Interviewer: How does a binder cover a surface where charged groups, which favor water, lie beside exposed hydrophobic side chains? Our target is an Actinomycetes protein of peptidase inhibitor family I36.

Its sequence: MRVSTALAGFTAAAGLIGLTAVPASAAPYDDCRGLQLVCVFEHPDHGGLAVWTGAEDGTYRINYRTRTTGSNVVNSSSSFAHIKAYSGGKSCYVYPGREANLPGGINDNIGQIVITNWNGGLPAC

The starting minibinder: MPPIEFDKNGNLVSKDKNASKEELIESFNKAIEEKKKEGQYDSKTISKYDSSPRAEELRKNLRKMYVSFYQILQEL

Folding the sequences together gives this model.
């Protein structure tokens, strides 16, 4: 919508606030934390947009888009999040309440996420 | 007329299988903001610390919206 461009006046009126207003990134991260979600972000350090969210315990197959763009996991849930690579056999976990940039072999290569009550015997991301 | 709507269980579902990803995201952002406004939700401050049954129900509903929306995106 052209209305989104009209919000440029918002950023112009808040000149230096543009450095503090990263609306897409900030909003998804704050919601991830406030709603106790498990979120996959497209860039390290919860940068960019969330490309996947989950909440309840379960096993979730990850589609191509999240597989090739997921770089960070924010686990705001009370459960462990296991991040399993699509290829190469690597897996790691994110402890409840913690965040991690995904290591090589899993970054941009997510095949499955398991939300569950234990670390799965995996290394920490 | 948004390309996503709530089903009988409060989950978001796609009503326009031809909607672009950008249209779906815009529709979701509007829906989530409307729901937050209805419940006076602020994820950074007050609602995070509010443990009342009403606040917990709002968080459940918002969480359900997020989870179901990204399931829609997974199917694209």

Designer: It must bury the greasy surface without leaving polar groups unpartnered. All structures here are modeled, and the effects on binding are estimates that no experiment has tested.

Interviewer: What happens with Y70W/Q74A, in the binder's second helix?

Designer: Predicted binding is weaker. Tryptophan still lies against target V51, W52 and T53, but loses tyrosine's hydrogen bond to the target's A50 backbone. Alanine gives up glutamine's contact with target W52 and only grazes target N63. Either swap could be responsible.

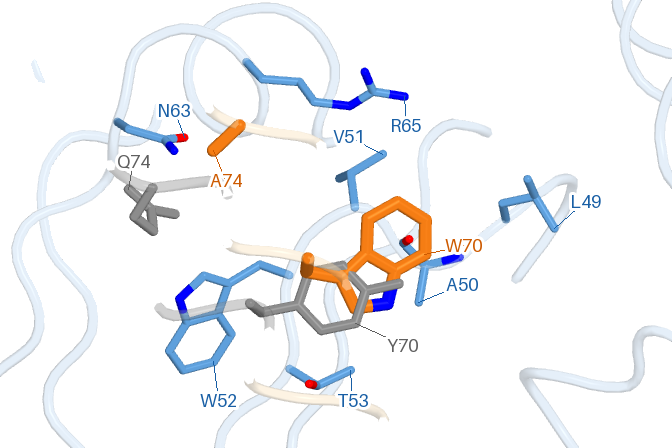
Y70W/Q74A near target A50, W52 and N63, with old side chains gray, new ones orange and target residues blue. The close-ups each come from a single predicted structure, whose polar contacts are dashed; only those that persist from model to model count as bonds in the text.

Interviewer: And S43N/R59I?

Designer: Predicted binding is about the same, so the start remains the incumbent. Loop residue 43 loses its hydrogen bond to target D31, while isoleucine rests on target L35 as arginine does.

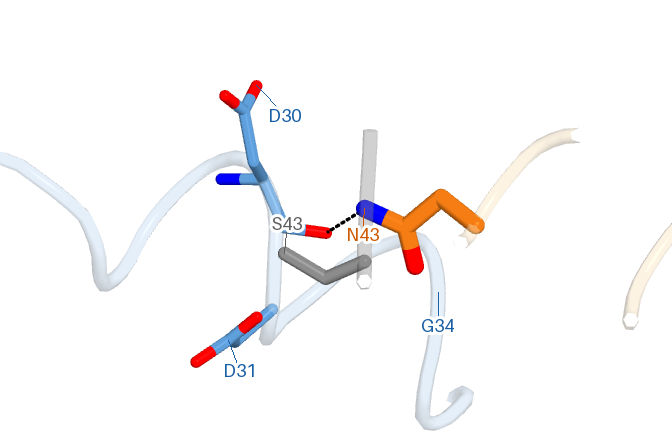
S43N beside target D30, D31 and G34.

Interviewer: What about L62W/Y70D?

Designer: This mutant is a far poorer predicted binder, with no reliable placement. Tryptophan may crowd target L35, where leucine fits, and aspartate would bring charge to the patch around target V51 and W52.

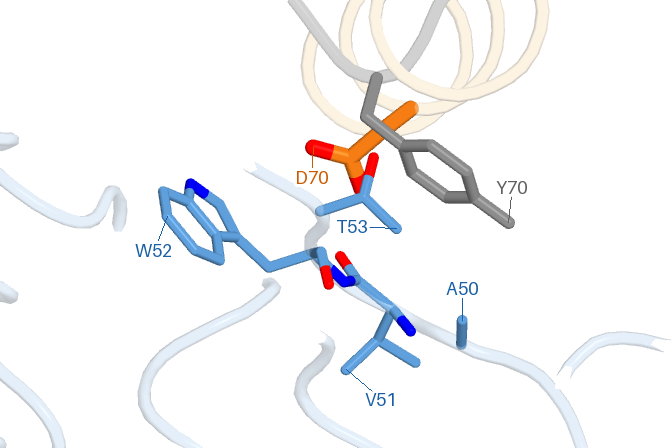
Y70D with target A50 through T53.

Interviewer: How does K36L/S43H/L62Y fare?

Designer: It is expected to hurt badly, and its position is uncertain. Leucine cannot keep K36's salt bridge to target D31, and bulkier rings replace both the serine bonded to that aspartate and the leucine against target L35.

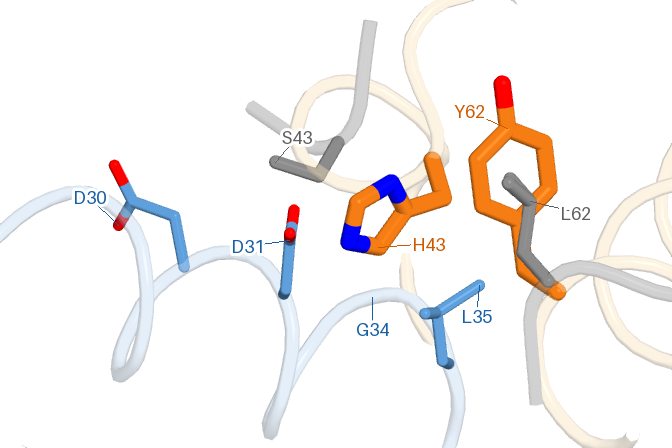
S43H/L62Y laid onto the earlier pose, near target D30, D31 and L35.

Interviewer: And K21A/S51K/Y70Q?

Designer: It is predicted to bind more weakly. Glutamine retains target W52 and T53 but not A50 or V51, and the binder shifts, losing contact with target L37 and G54. Positions 21 and 51 contribute little contact before or after.

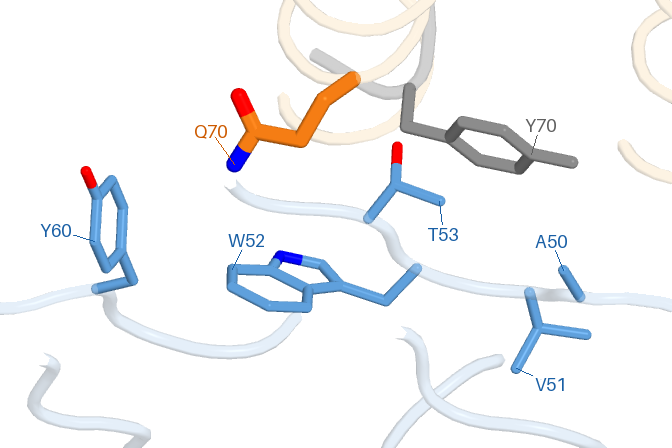
Y70Q with target A50 through T53 and Y60.

Interviewer: What of E26S/K36E, in the first helix?

Designer: Predicted binding is much weaker, and no dependable complex emerges. E26 hardly reaches the target, so the likelier cause is the charge reversal at 36, which would turn attraction to target D31 into repulsion.

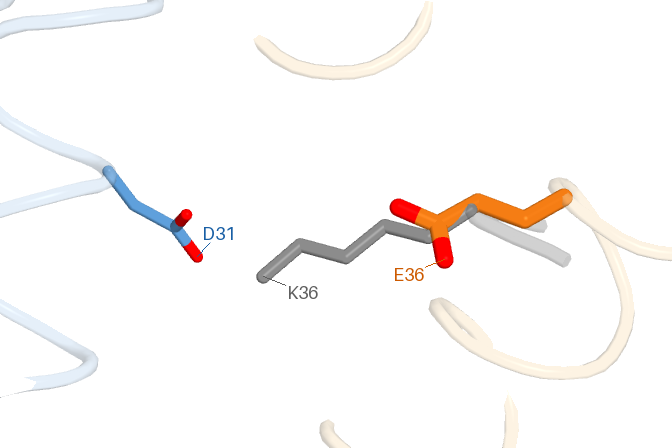
K36E laid onto the earlier pose, beside target D31.

Interviewer: And I46T/K48P/Y70N?

Designer: This is a better predicted binder and becomes the incumbent. Proline removes a positive loop charge near target R33, settles against target G34 and makes a backbone hydrogen bond with target Q36. Asparagine keeps contact with target W52 and bonds to the backbone of target T53 instead of A50. Position 46 stays off the interface. Both charge relief and the new bonds may contribute.

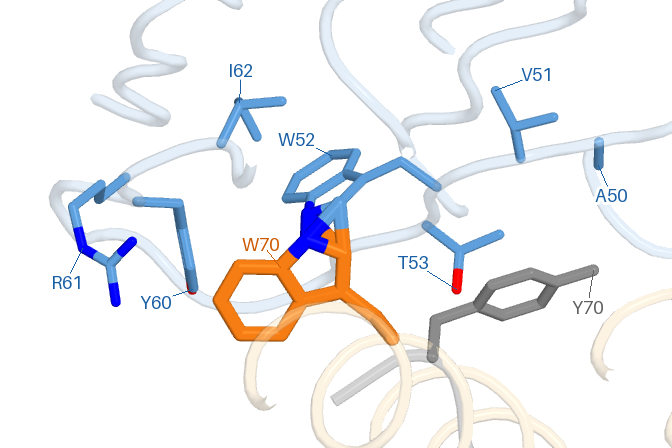
Y70W with target A50 through T53 and R61.



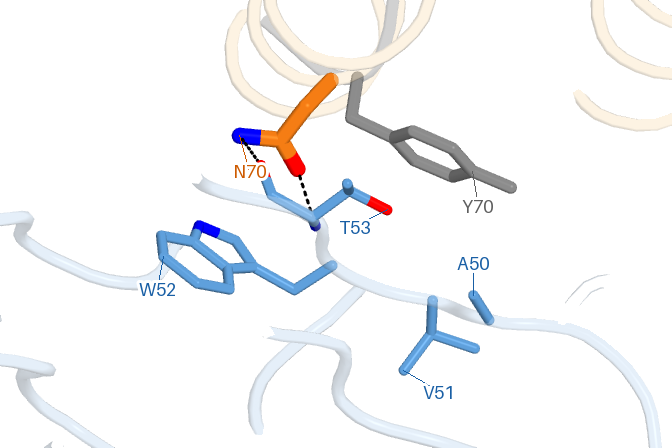
Y70N with target A50 through T53.

Interviewer: What does E26A/N29Y/E57K add to that?

Designer: It is predicted to bind more tightly, and all three swaps carry forward. N29 merely brushes target S25, whereas tyrosine spreads over target V22, A26, P28 and L49, plausibly burying hydrophobic surface. Binder A26 grazes target P23, and 57 has no steady partner. The binder also shifts, bringing its E33 near target D31.

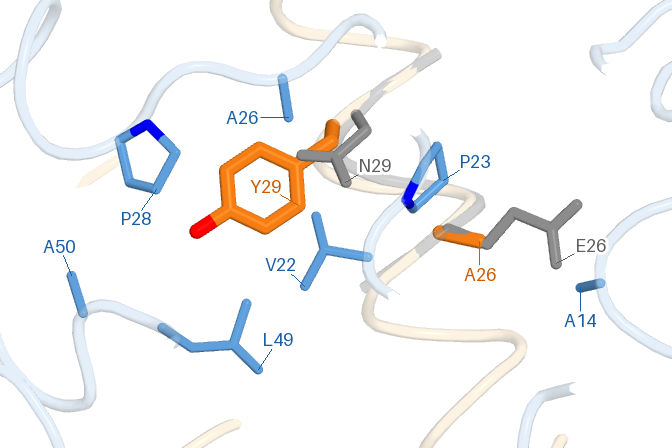
N29Y/E26A near target V22, P23, P28 and L49, with the old binder laid onto the new pose.

Interviewer: And E33A/E56V?

Designer: Predicted binding is stronger, making this the incumbent. Alanine sacrifices most of glutamate's contact with target S25 but removes a negative charge near target D31, probably a worthwhile trade. Position 56 remains outside the interface, while binder P48 regains contact with target G34.

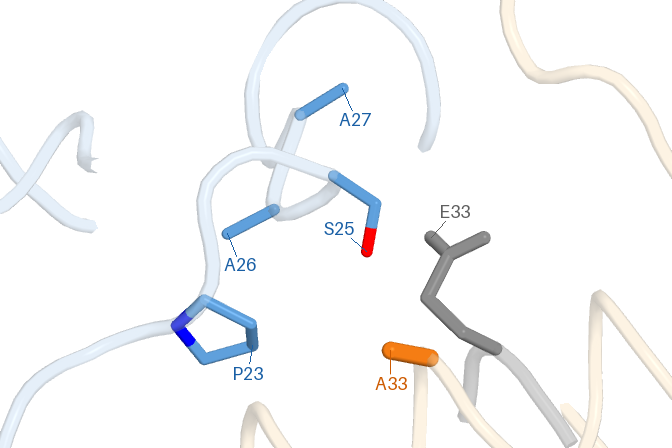
E33A near target P23, S25, A26 and A27.

Interviewer: What about M1G/S51K?

Designer: The pair is expected to hurt. Neither position steadily contacts the target, before or after. Some contacts rearrange elsewhere, but they offer no clear explanation.

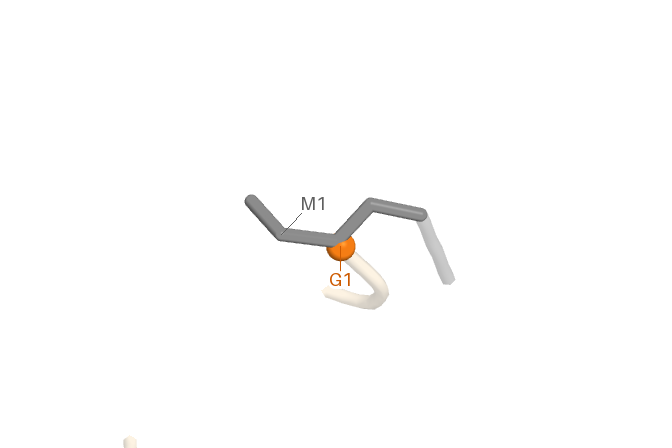
M1G, with no target residue close enough to draw.

Interviewer: And Y29N/N70Y/Q74E?

Designer: That makes a poorer predicted binder. Y70 recovers its bond to target A50 and E74 adds hydrogen bonds with target N63 and T66, but N29 leaves the hydrophobic patch and the binder shifts. Extra polar bonds apparently cannot make up for that ring.

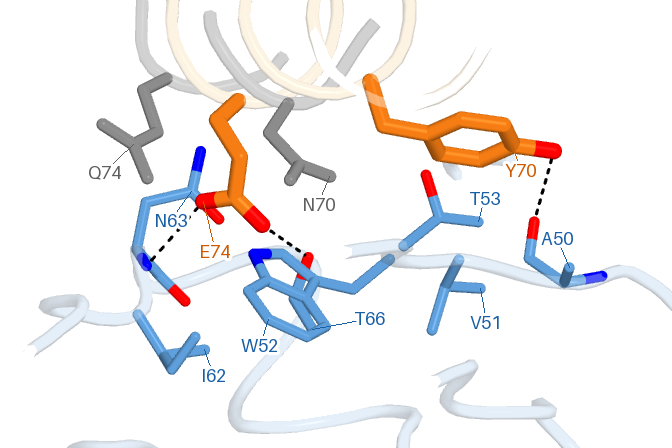
Q74E/N70Y near target A50, W52, N63 and T66.

Interviewer: How about L58R/L73M, in the second helix?

Designer: It is predicted to bind much more weakly. Methionine trades leucine's packing against target V51 for a backbone hydrogen bond with target N63. Position 58 has no steady target contact either way, though arginine might disturb the binder's own packing.

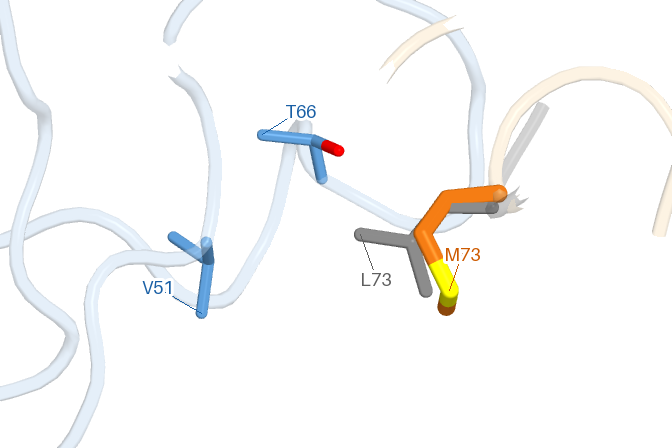
L73M near target V51 and T66.

Interviewer: And Y66H/L76Q?

Designer: Predicted binding is far weaker. Histidine preserves the hydrogen bond to target D31, but its smaller ring misses target L35 and T53. The terminal residue also loses its backbone bond to target R65, so the blame may be shared.

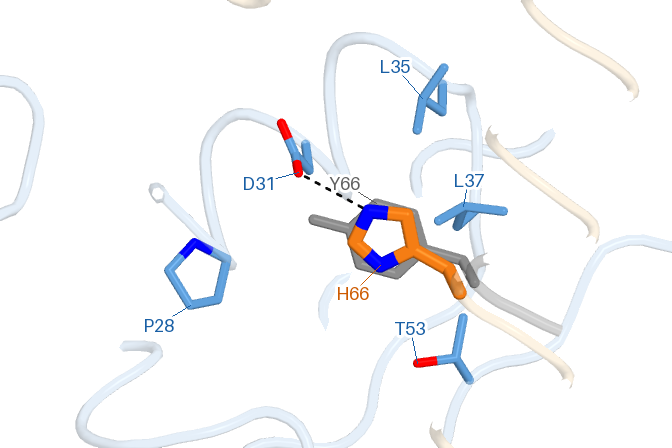
Y66H among target D31, L35, L37 and T53.

Interviewer: What does N70Y/Q74H/E75Y do?

Designer: These swaps are expected to hurt. Y70 exchanges the bond to target T53 for one to target A50, H74 adds contact with target W52, and 75 stays marginal. Contacts with target T20 and P23 disappear elsewhere, suggesting that larger rings here compromise the wider fit.

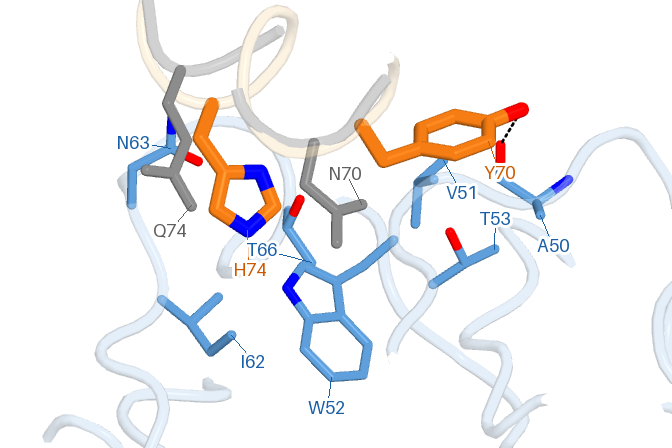
Q74H/N70Y near target A50, W52, T53 and N63.

Interviewer: And Y29M/S43Y?

Designer: This mutant is a much poorer predicted binder. Methionine, though hydrophobic, only skims target A26 on the patch that tyrosine covers. Y43 bonds to target D30 instead of D31, the binder moves, and its K44 loses the salt bridge to target D30.

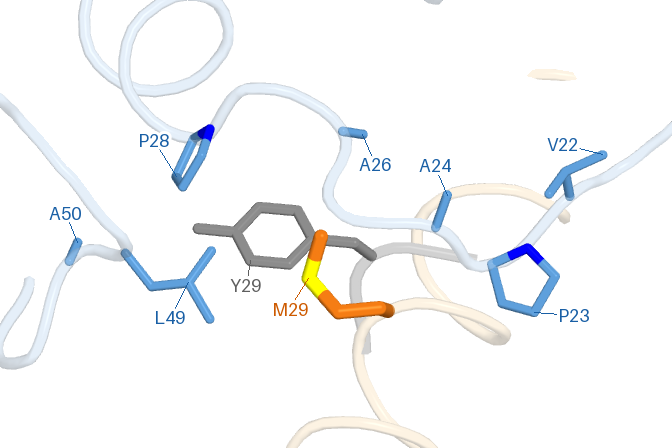
Y29M near target V22, P23, A26, P28 and L49.

Interviewer: What about K30N/I32W/L62K?

Designer: Predicted binding is much weaker, with no trustworthy arrangement. In the incumbent, K30 rests on target P23, I32 grazes target D31 and L62 meets target L35. Added bulk at 32 or charge at 62 could plausibly spoil that fit.

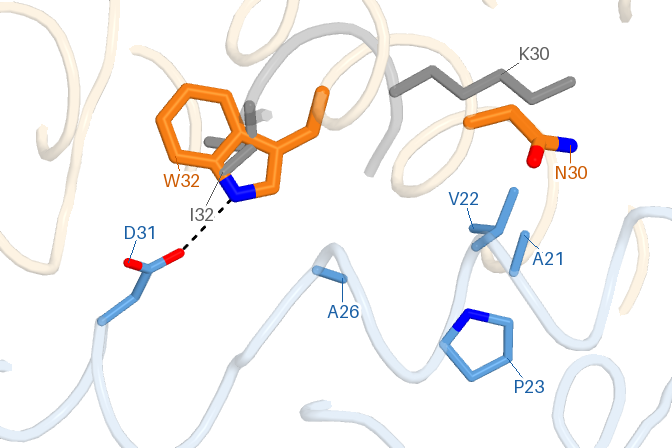
K30N/I32W near target V22, P23 and D31.

Interviewer: Which design comes out best overall?

Designer: The one carrying E26A/N29Y/E33A/I46T/K48P/E56V/E57K/Y70N, which is predicted to bind far more tightly than the start, with a confidently modeled interface.

Its sequence: MPPIEFDKNGNLVSKDKNASKEELIASFYKAIAEKKKEGQYDSKTTSPYDSSPRAVKLRKNLRKMYVSFNQILQEL

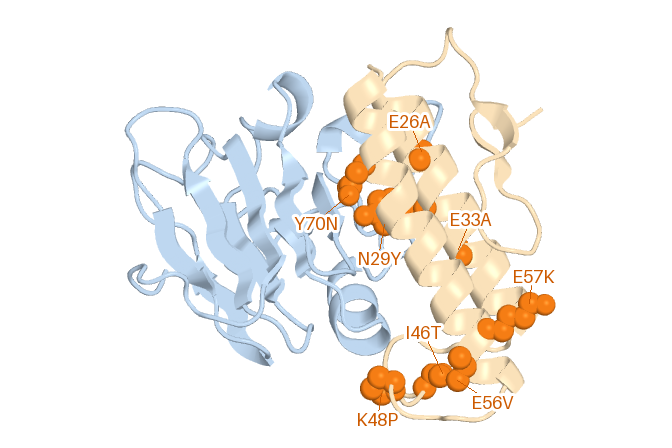
The final complex, with the target pale blue, the binder pale orange and side chains that differ from the start as orange spheres.

Interviewer: So what does this target want from a binder?

Designer: The predictions favor positive charges and hydrogen bond donors facing target D30 and D31, supplied by binder K36, K44, S43 and Y66. They favor a broad aromatic ring at binder 29, over target V22, P28 and L49, and close packing around target L35 from binder L62, R63 and Y66, with 59 apparently more tolerant. Along target V51 to T53, they prefer a compact asparagine at binder 70 that bonds to the backbone, with leucine at 73.

They argue against acids at binder 33 or 36, positive charge at 48 near target R33, bulky or charged residues at 62, and smaller replacements for the tyrosines at 29 and 66. Because every mutant combines swaps, each preference for a single position remains an inference.